# Reshaping an antibody Fv against a GspE N-terminal domain protein

The target is a type II secretion system protein GspE N-terminal domain-containing protein from unclassified Candidatus Melainabacteria.

Target sequence (residues written without a prefix): MTTKKYLLGEILISLGVLTEVQLNLALKKQEEMDAQGKEHKPIGQILLEHGFISPNDLIEAIKIQTKQKEPI

Starting Fv (heavy chain H: and light chain L:, each numbered sequentially): VH: QVQLVQSGAEVKKPGASVKVSCKASGYEFDYYPLHWVRQAPGQGLEWMGTIIAPDGYTNYAQKFQGRVSMTRDTSTSTVYMELSSLRYEDTAVYYCARIGGDFDDDSSVPPVNAFAYWGQGTLVTVSS VL: QSVLTQPASVSGSPGQSITISCTGTSSDGRYLDFISWYQQHPGKAPKLMIYEASKRPSGVSSRFSGSKSGNTASLTISGLQAEDEADYYCFSSISTRVQVFGGGTKLTVL

Computed backbone of the complex, before any changes:
Amino acid sequence: MTTKKYLLGEILISLGVLTEVQLNLALKKQEEMDAQGKEHKPIGQILLEHGFISPNDLIEAIKIQTKQKEPI
Amino acid sequence: QVQLVQSGAEVKKPGASVKVSCKASGYEFDYYPLHWVRQAPGQGLEWMGTIIAPDGYTNYAQKFQGRVSMTRDTSTSTVYMELSSLRYEDTAVYYCARIGGDFDDDSSVPPVNAFAYWGQGTLVTVSS
Amino acid sequence: QSVLTQPASVSGSPGQSITISCTGTSSDGRYLDFISWYQQHPGKAPKLMIYEASKRPSGVSSRFSGSKSGNTASLTISGLQAEDEADYYCFSSISTRVQVFGGGTKLTVL
């Protein structure tokens, strides 16, 4: 069970910079690449490389994700 | 190979609307947003907005909010940019553009957030 | 709010090196990490020359190079040639909704 409370894609959607349709398309692309034996790419990189999000939107989402994992 | 082919030149009167098309080929249409960029005579490039093909989601530059509408037809791999309430200053060449970033280029990192592919441009002239 | 600022024009002689600047005037310099540069000849669509501040797409001459320092990005053209005479634009995607070109620089080869 992959149960991170706030996955990166969910954070991007909550920020209003990504839609669920776009996220699902990128996740499908990631799965296809993995099945072809290509080097695994994190979903944020796929979203960025396809232009669904800007680099600054990704940086902001990563900052939010990192804070939710801090012990304190 | 990625190609973006635009509709032909238009002449319009002030207050009218114009709709420019951009037909995409050579890639999976749903996987890359298309952008619109315009250039008035003797002026610089100006970003107008983006349409994201799978859901038709749009992001418009604030300057064009309320006057621009971007749509797509996935069955023909075509996007449209419509600009309403035309003014003389809307006379420009209108380009569609797509970022780079395709796995076919094994020799380099994809051009992230950089317009690698451009349509030929569509001149829209607003005159009385 | 400030945008990307370029000089209106620059000039150089064949064989020289020239540099075109692109300065961000708001927030910080992080928006310049993903700056791209475009060359445009009269009547033609822009051509991507540099992306991610310093990377060249396939098919772009190594005479073109990009760099970034602080809040300024630079396009350098070495071994200047007559066909380099064109307009040059920098571009940055500040966010999904705010994407900006610099004002453009006319390069004249004397």

All structures and binding effects here are computed predictions, not experimental findings.

## Trial 1: H:V112I

Does H:V112I impair binding? No, predicted binding is left intact. In CDR-H3, H:V112 rests against L48, and the longer isoleucine also reaches E49, as does H:P110. The extra contact brings no clear benefit, so the starting design remains the running best.

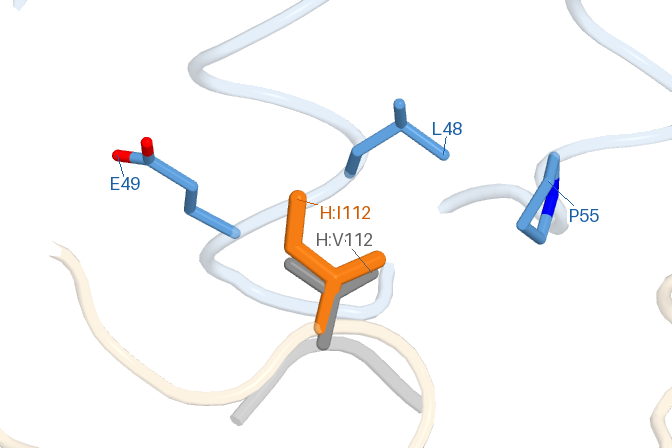
H:V112I beside L48, E49 and P55, with the old side chain gray, the new one orange and target residues blue. Only one of the repeated predictions is pictured each time, with dashes for its possible hydrogen bonds; the description keeps to bonds found in a majority of the models.

## Trial 2: H:P54V

Is H:P54V a downgrade from the running best? No, it is a predicted upgrade, and we carry it forward. Like the proline, valine in CDR-H2 meets the helical residues V21 and L25, while neighboring H:D55 now nestles against Q22. A branched side chain may fit this greasy patch better, or removing the ring may let the loop settle.

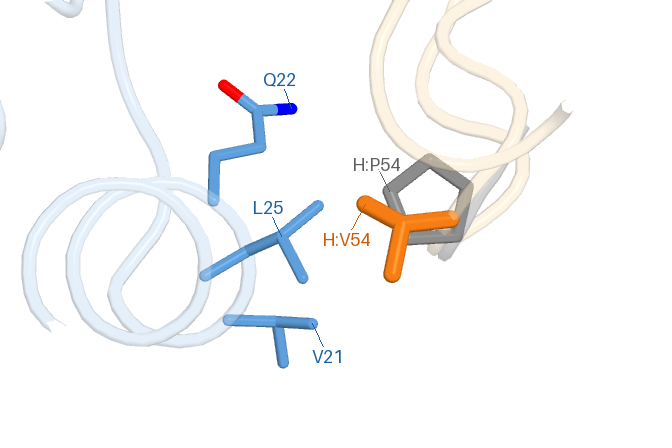
H:P54V beside V21, Q22 and L25.

## Trial 3: H:Y31L + H:P33V

Would H:Y31L + H:P33V help or hurt the interaction? Hurt, the prediction says. Both CDR-H1 positions keep their partners: H:L31 touches L25 and retains the backbone hydrogen bond to H50, and H:V33 covers G51 and F52. H:I99 loses H50, hinting at a subtly poorer fit, but we cannot blame either swap alone.

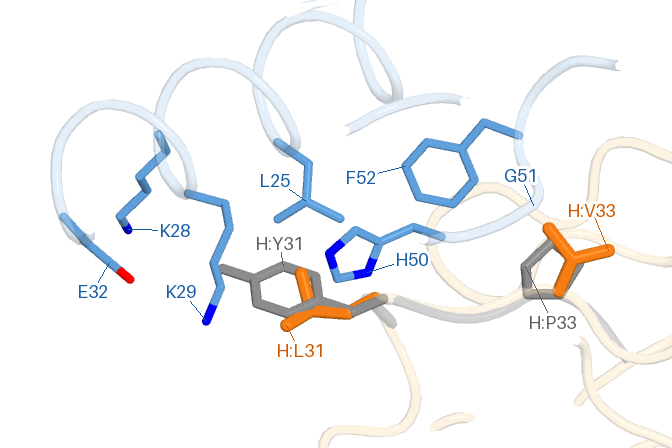
H:Y31L + H:P33V near L25, K29, H50, G51 and F52.

## Trial 4: H:V112I

With H:V54 in place, does H:V112I improve, impair or maintain binding? It likely maintains predicted binding and is not kept. Isoleucine again adds E49 to the L48 contact, while H:Y57 loses a hydrogen bond to the G16 backbone.

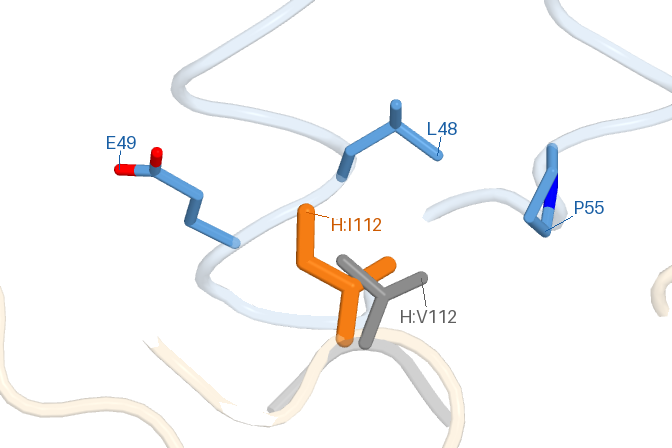
H:V112I beside L48, E49 and P55.

## Trial 5: H:P33M

Which binds more tightly, the H:P33M variant or the running best? The running best, by a wide predicted margin. Proline lies against the target loop at G51 and F52; with methionine, the complex has no reliable placement. We can infer that the site has little room for a long side chain, or that CDR-H1 needs proline's rigidity.

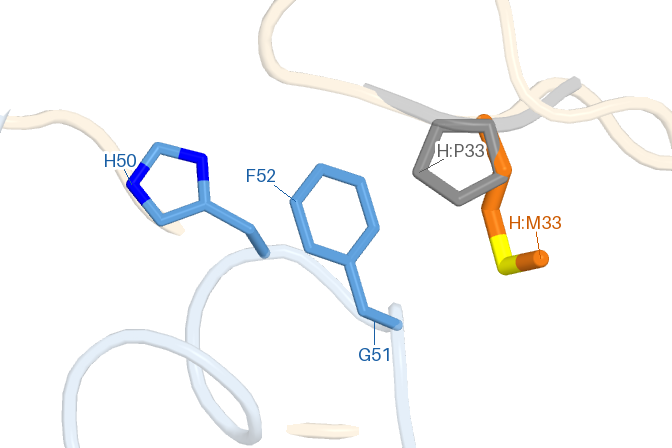
H:P33M beside H50, G51 and F52.

## Trial 6: H:D30R + H:D55S + H:P110L

Would H:D30R + H:D55S + H:P110L make a stronger or weaker candidate? Much weaker in the prediction, with no dependable binding arrangement. H:D30 only grazes L25 and F52, and H:P110 touches E49, whereas H:D55 hydrogen-bonds to T19 and Q22. Shortening that aspartate to uncharged serine is a plausible cause, though the swaps are not separated.

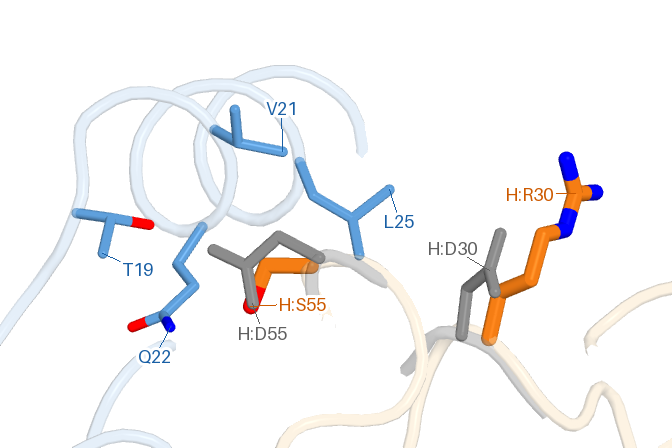
H:D55S and H:D30R near T19, V21, Q22 and L25, with the variant laid onto the earlier design's pose.

## Trial 7: H:Y57R + L:Y31L

Does H:Y57R + L:Y31L impair binding? Yes, predicted binding suffers severely, and the Fv's position becomes uncertain. In the running best, H:Y57 in CDR-H2 leans on T19 and bonds to the G16 backbone, while L:Y31 in CDR-L1 lies against N56. Removing both rings may loosen two separate parts of the interface at once.

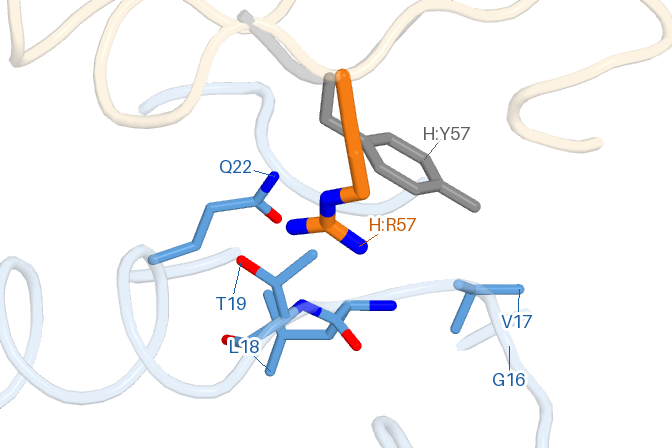
H:Y57R near G16, V17, L18, T19 and Q22, with the variant laid onto the earlier design's pose.

## Trial 8: H:I52T + L:I94P

Should H:I52T + L:I94P be considered a downgrade? No, it is modelled as a lateral move, and the running best stands. Threonine in CDR-H2 gives up F52 and gains a hydrogen bond to Q22, just as H:D55 loses its own. In CDR-L3, L:P94 makes a backbone bond to N56, which the isoleucine only brushed, but L:Y31 leaves N56. The trades appear to cancel.

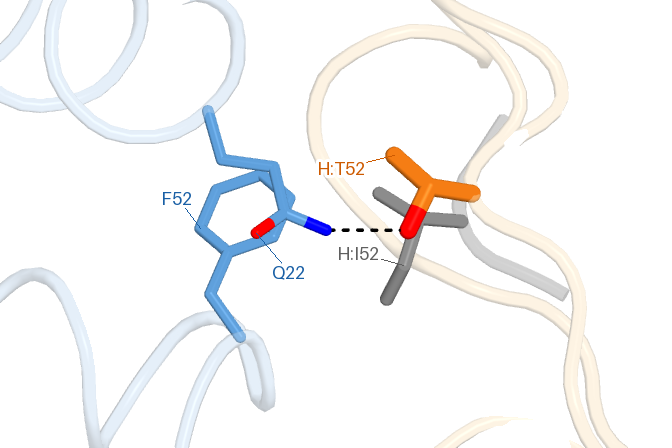
H:I52T beside Q22 and F52.

## Trial 9: H:D30Y + H:G100D

Would H:D30Y + H:G100D help or hurt? The pair is predicted to hurt badly. H:Y30 skims L25 and F52 just as aspartate did, and H:D100 loses glycine's faint contact with E49. These contacts do not explain the drop. Perhaps CDR-H3 needs glycine's flexibility, or the new acid is repelled by E49.

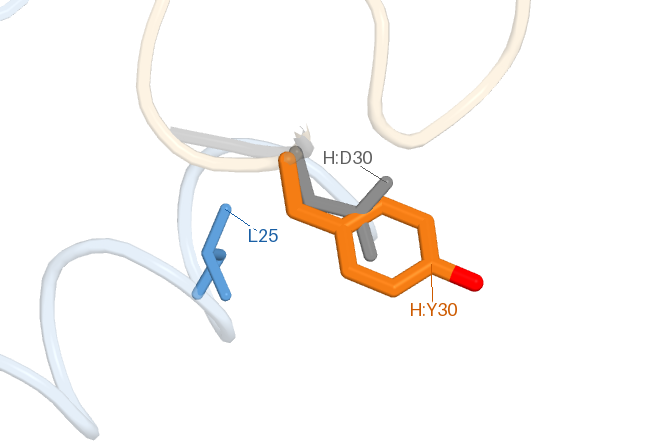
H:D30Y beside L25.

## Trial 10: H:V112I + H:N113D

Does H:V112I + H:N113D improve, impair or maintain binding? It likely improves predicted binding, and both swaps enter the running best. H:I112 spans L48 and E49, and H:D113 sits against P55, which asparagine hardly reached. L:T96 gains hydrogen bonds to D57 and the S54 backbone, though H:Y57 loses G16. Since H:V112I alone was neutral, the aspartate makes the difference, by itself or with the isoleucine. It forms no salt bridge with the target, so it may act by repositioning the loops.

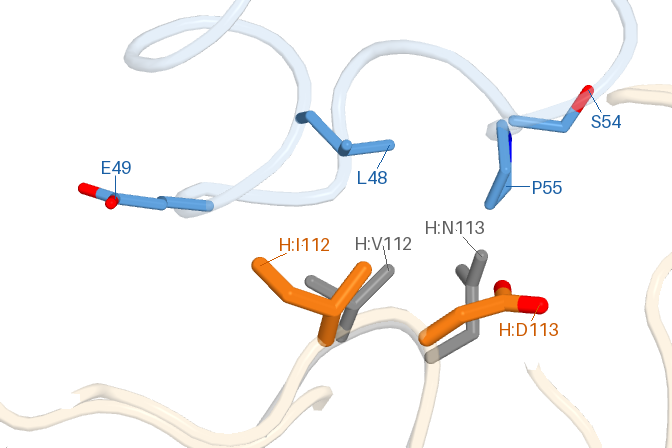
H:V112I + H:N113D beside L48, E49, S54 and P55.

## Trial 11: H:Y57R

Which binds more tightly, the H:Y57R variant or the running best? The running best does, in the prediction. Arginine keeps T19 and adds a bond to the G16 backbone, but H:I52 loses F52 and H:D55 loses Q22. The tyrosine ring probably supports its CDR-H2 neighbors in a way flexible arginine cannot.

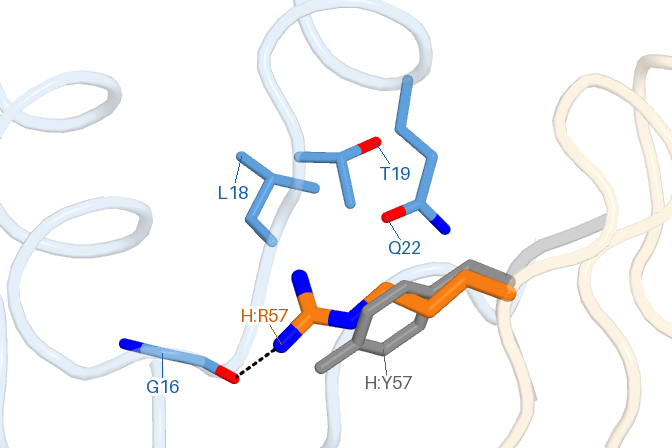
H:Y57R beside G16, L18, T19 and Q22.

## Trial 12: H:P33F + L:R30N

Is H:P33F + L:R30N a stronger or weaker candidate? Far weaker, the prediction suggests, with no trustworthy pose. L:R30 only brushes N56, whereas H:P33 sits directly on G51 and F52. Given the methionine result, crowding by phenylalanine is the likelier cause.

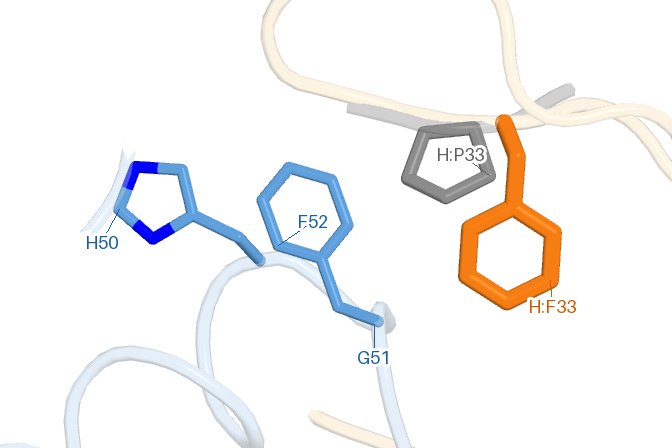
H:P33F beside H50, G51 and F52.

## Trial 13: H:Y31W + H:Y57R + H:G100R

Does H:Y31W + H:Y57R + H:G100R impair binding? Yes, the predicted loss is large. Tryptophan keeps K29 and H50, leaves L25, reaches M33 and I46, and bonds to E49. However, the Fv shifts: H:P33 loses F52, H:I52 loses Q22, H:R57 scarcely meets T19, and H:R100 finds no lasting partner. One residue's richer contacts seem not to repay a displaced interface.

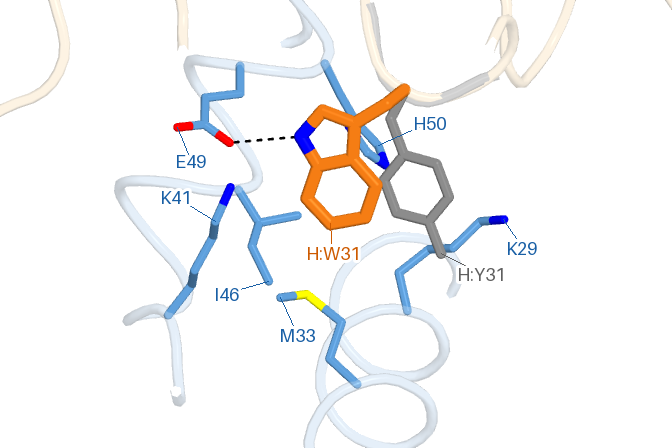
H:Y31W near K29, M33, K41, I46, E49 and H50, with the old binder laid onto the new pose.

## Trial 14: H:D30M + H:D113V + L:T96F

Is H:D30M + H:D113V + L:T96F a downgrade? Yes, a predicted downgrade. H:M30 stays peripheral, and H:V113 abandons P55. In CDR-L3, L:F96 reaches V17 and F52 and makes backbone bonds to S54 and D57, but lacks the hydroxyl with which threonine bonded to both. The added hydrophobic surface may not cover these losses.

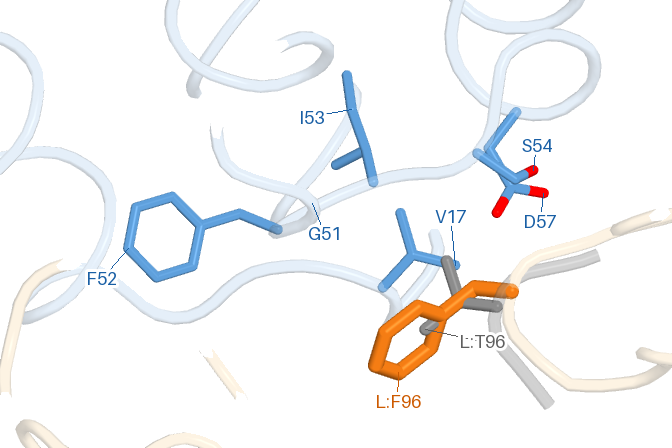
L:T96F near V17, G51, F52, I53, S54 and D57.

## Trial 15: H:I52V + H:F103L + L:R97K

Would H:I52V + H:F103L + L:R97K help or hurt? Help, according to the prediction, and all three are carried forward. H:V52 keeps Q22 and F52, L:K97 keeps the bond to the G16 backbone, and L:T96 gains V17. In CDR-H3, H:L103 gives up phenylalanine's contacts with K29 and H50. Smaller side chains may let the Fv seat better, but the contacts single out no swap.

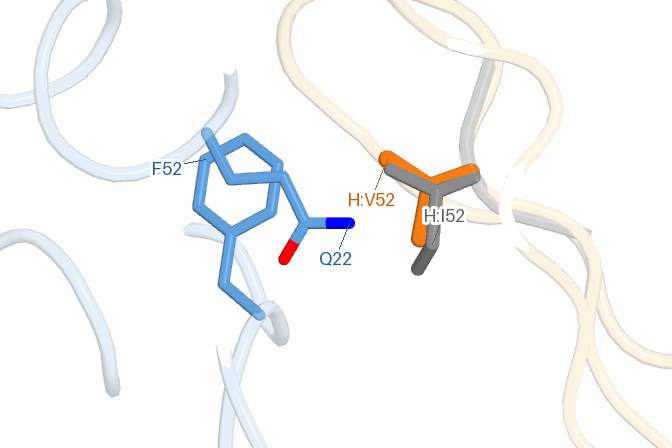
H:I52V beside Q22 and F52.

## Trial 16: H:Y32K

Does H:Y32K improve, impair or maintain binding? It likely maintains predicted binding, so the running best is unchanged. Lysine in CDR-H1 preserves tyrosine's contact with H50 and bonds to the E49 backbone, while the K29 salt bridge passes from H:E28 to H:D104. A ring seems optional here.

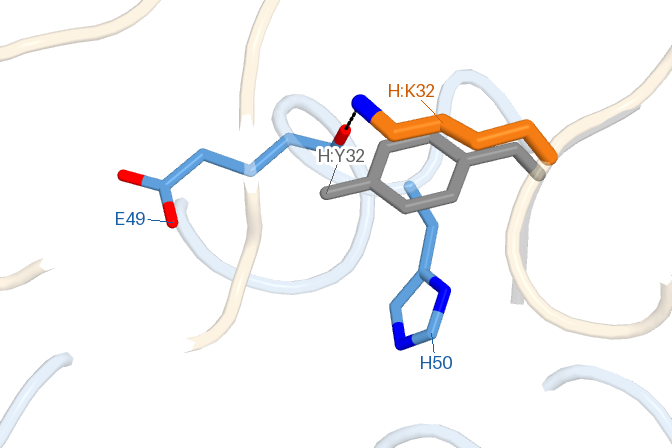
H:Y32K beside E49 and H50.

## Trial 17: H:Y31E

Which binds more tightly, the H:Y31E variant or the running best? Neither; they are computed to be about equivalent, and tyrosine stays. Glutamate loses L25, keeps the backbone bond to H50 and forms a salt bridge with K29. Because H:E28 loses its own bridge, K29 merely changes partners, which may explain the tie.

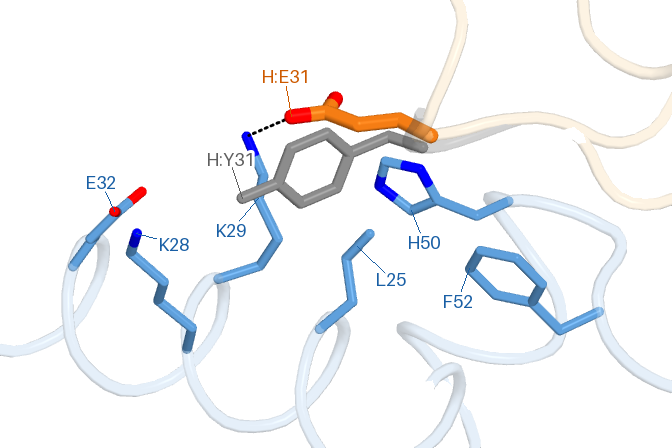
H:Y31E near L25, K28, K29, E32, H50 and F52.

## Trial 18: H:D55S + H:G100S + L:K97P

Would H:D55S + H:G100S + L:K97P be a stronger or weaker candidate? Much weaker, as modelled, with no convincing docked arrangement. The swaps remove the carboxylate that bonds to T19 and Q22, the flexible glycine near E49, and the lysine that bonds to G16. Any of them could contribute.

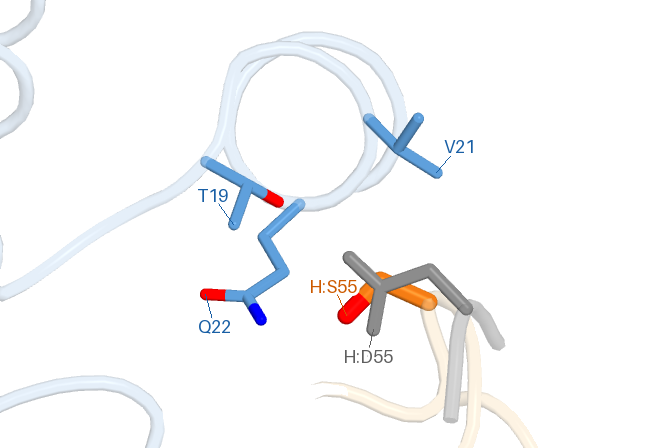
H:D55S near T19, V21 and Q22, with the variant laid onto the earlier design's pose.

## What this target wants from a binder

The overall best design comes from trial 15 and carries H:I52V + H:P54V + H:F103L + H:V112I + H:N113D + L:R97K. It is predicted to bind far better than the start, with a confidently modelled interface.

Its sequence: VH: QVQLVQSGAEVKKPGASVKVSCKASGYEFDYYPLHWVRQAPGQGLEWMGTIVAVDGYTNYAQKFQGRVSMTRDTSTSTVYMELSSLRYEDTAVYYCARIGGDLDDDSSVPPIDAFAYWGQGTLVTVSS VL: QSVLTQPASVSGSPGQSITISCTGTSSDGRYLDFISWYQQHPGKAPKLMIYEASKRPSGVSSRFSGSKSGNTASLTISGLQAEDEADYYCFSSISTKVQVFGGGTKLTVL

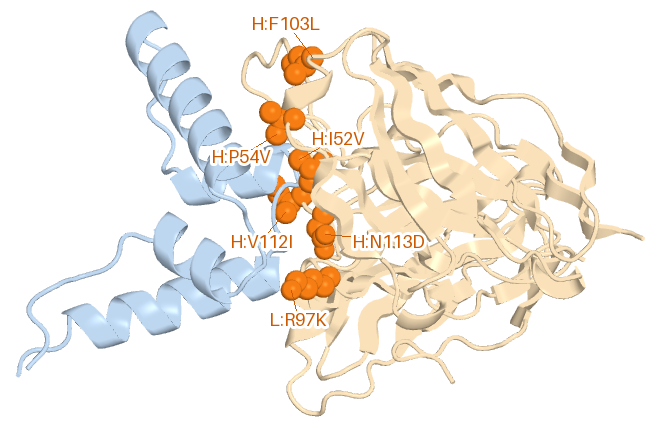
The whole final complex, with the target pale blue, the binder pale orange and side chains that differ from the start as orange spheres.

The predictions favor compact nonpolar side chains on the target's hydrophobic patches: H:P33 on G51 and F52, H:V52 on Q22 and F52, and H:V54 on V21 and L25. In CDR-H3, they favor H:D113 against P55, with H:I112 alongside on L48 and E49.

Around these, they favor keeping H:Y57 against T19 and the polar contacts of H:D55 with T19 and Q22, L:T96 with S54 and D57, and L:K97 with G16. K29 consistently suits an acidic partner such as H:E28. Beside H50, there is more freedom: H:Y31 tolerates glutamate and H:Y32 tolerates lysine.

The predictions argue against bulk at H:P33 and arginine at H:Y57. Replacing H:D55 or H:G100 always accompanies a large predicted loss, though only ever alongside other swaps. New contacts appear to offer little when they take over a neighbor's partner or displace the rest of the interface.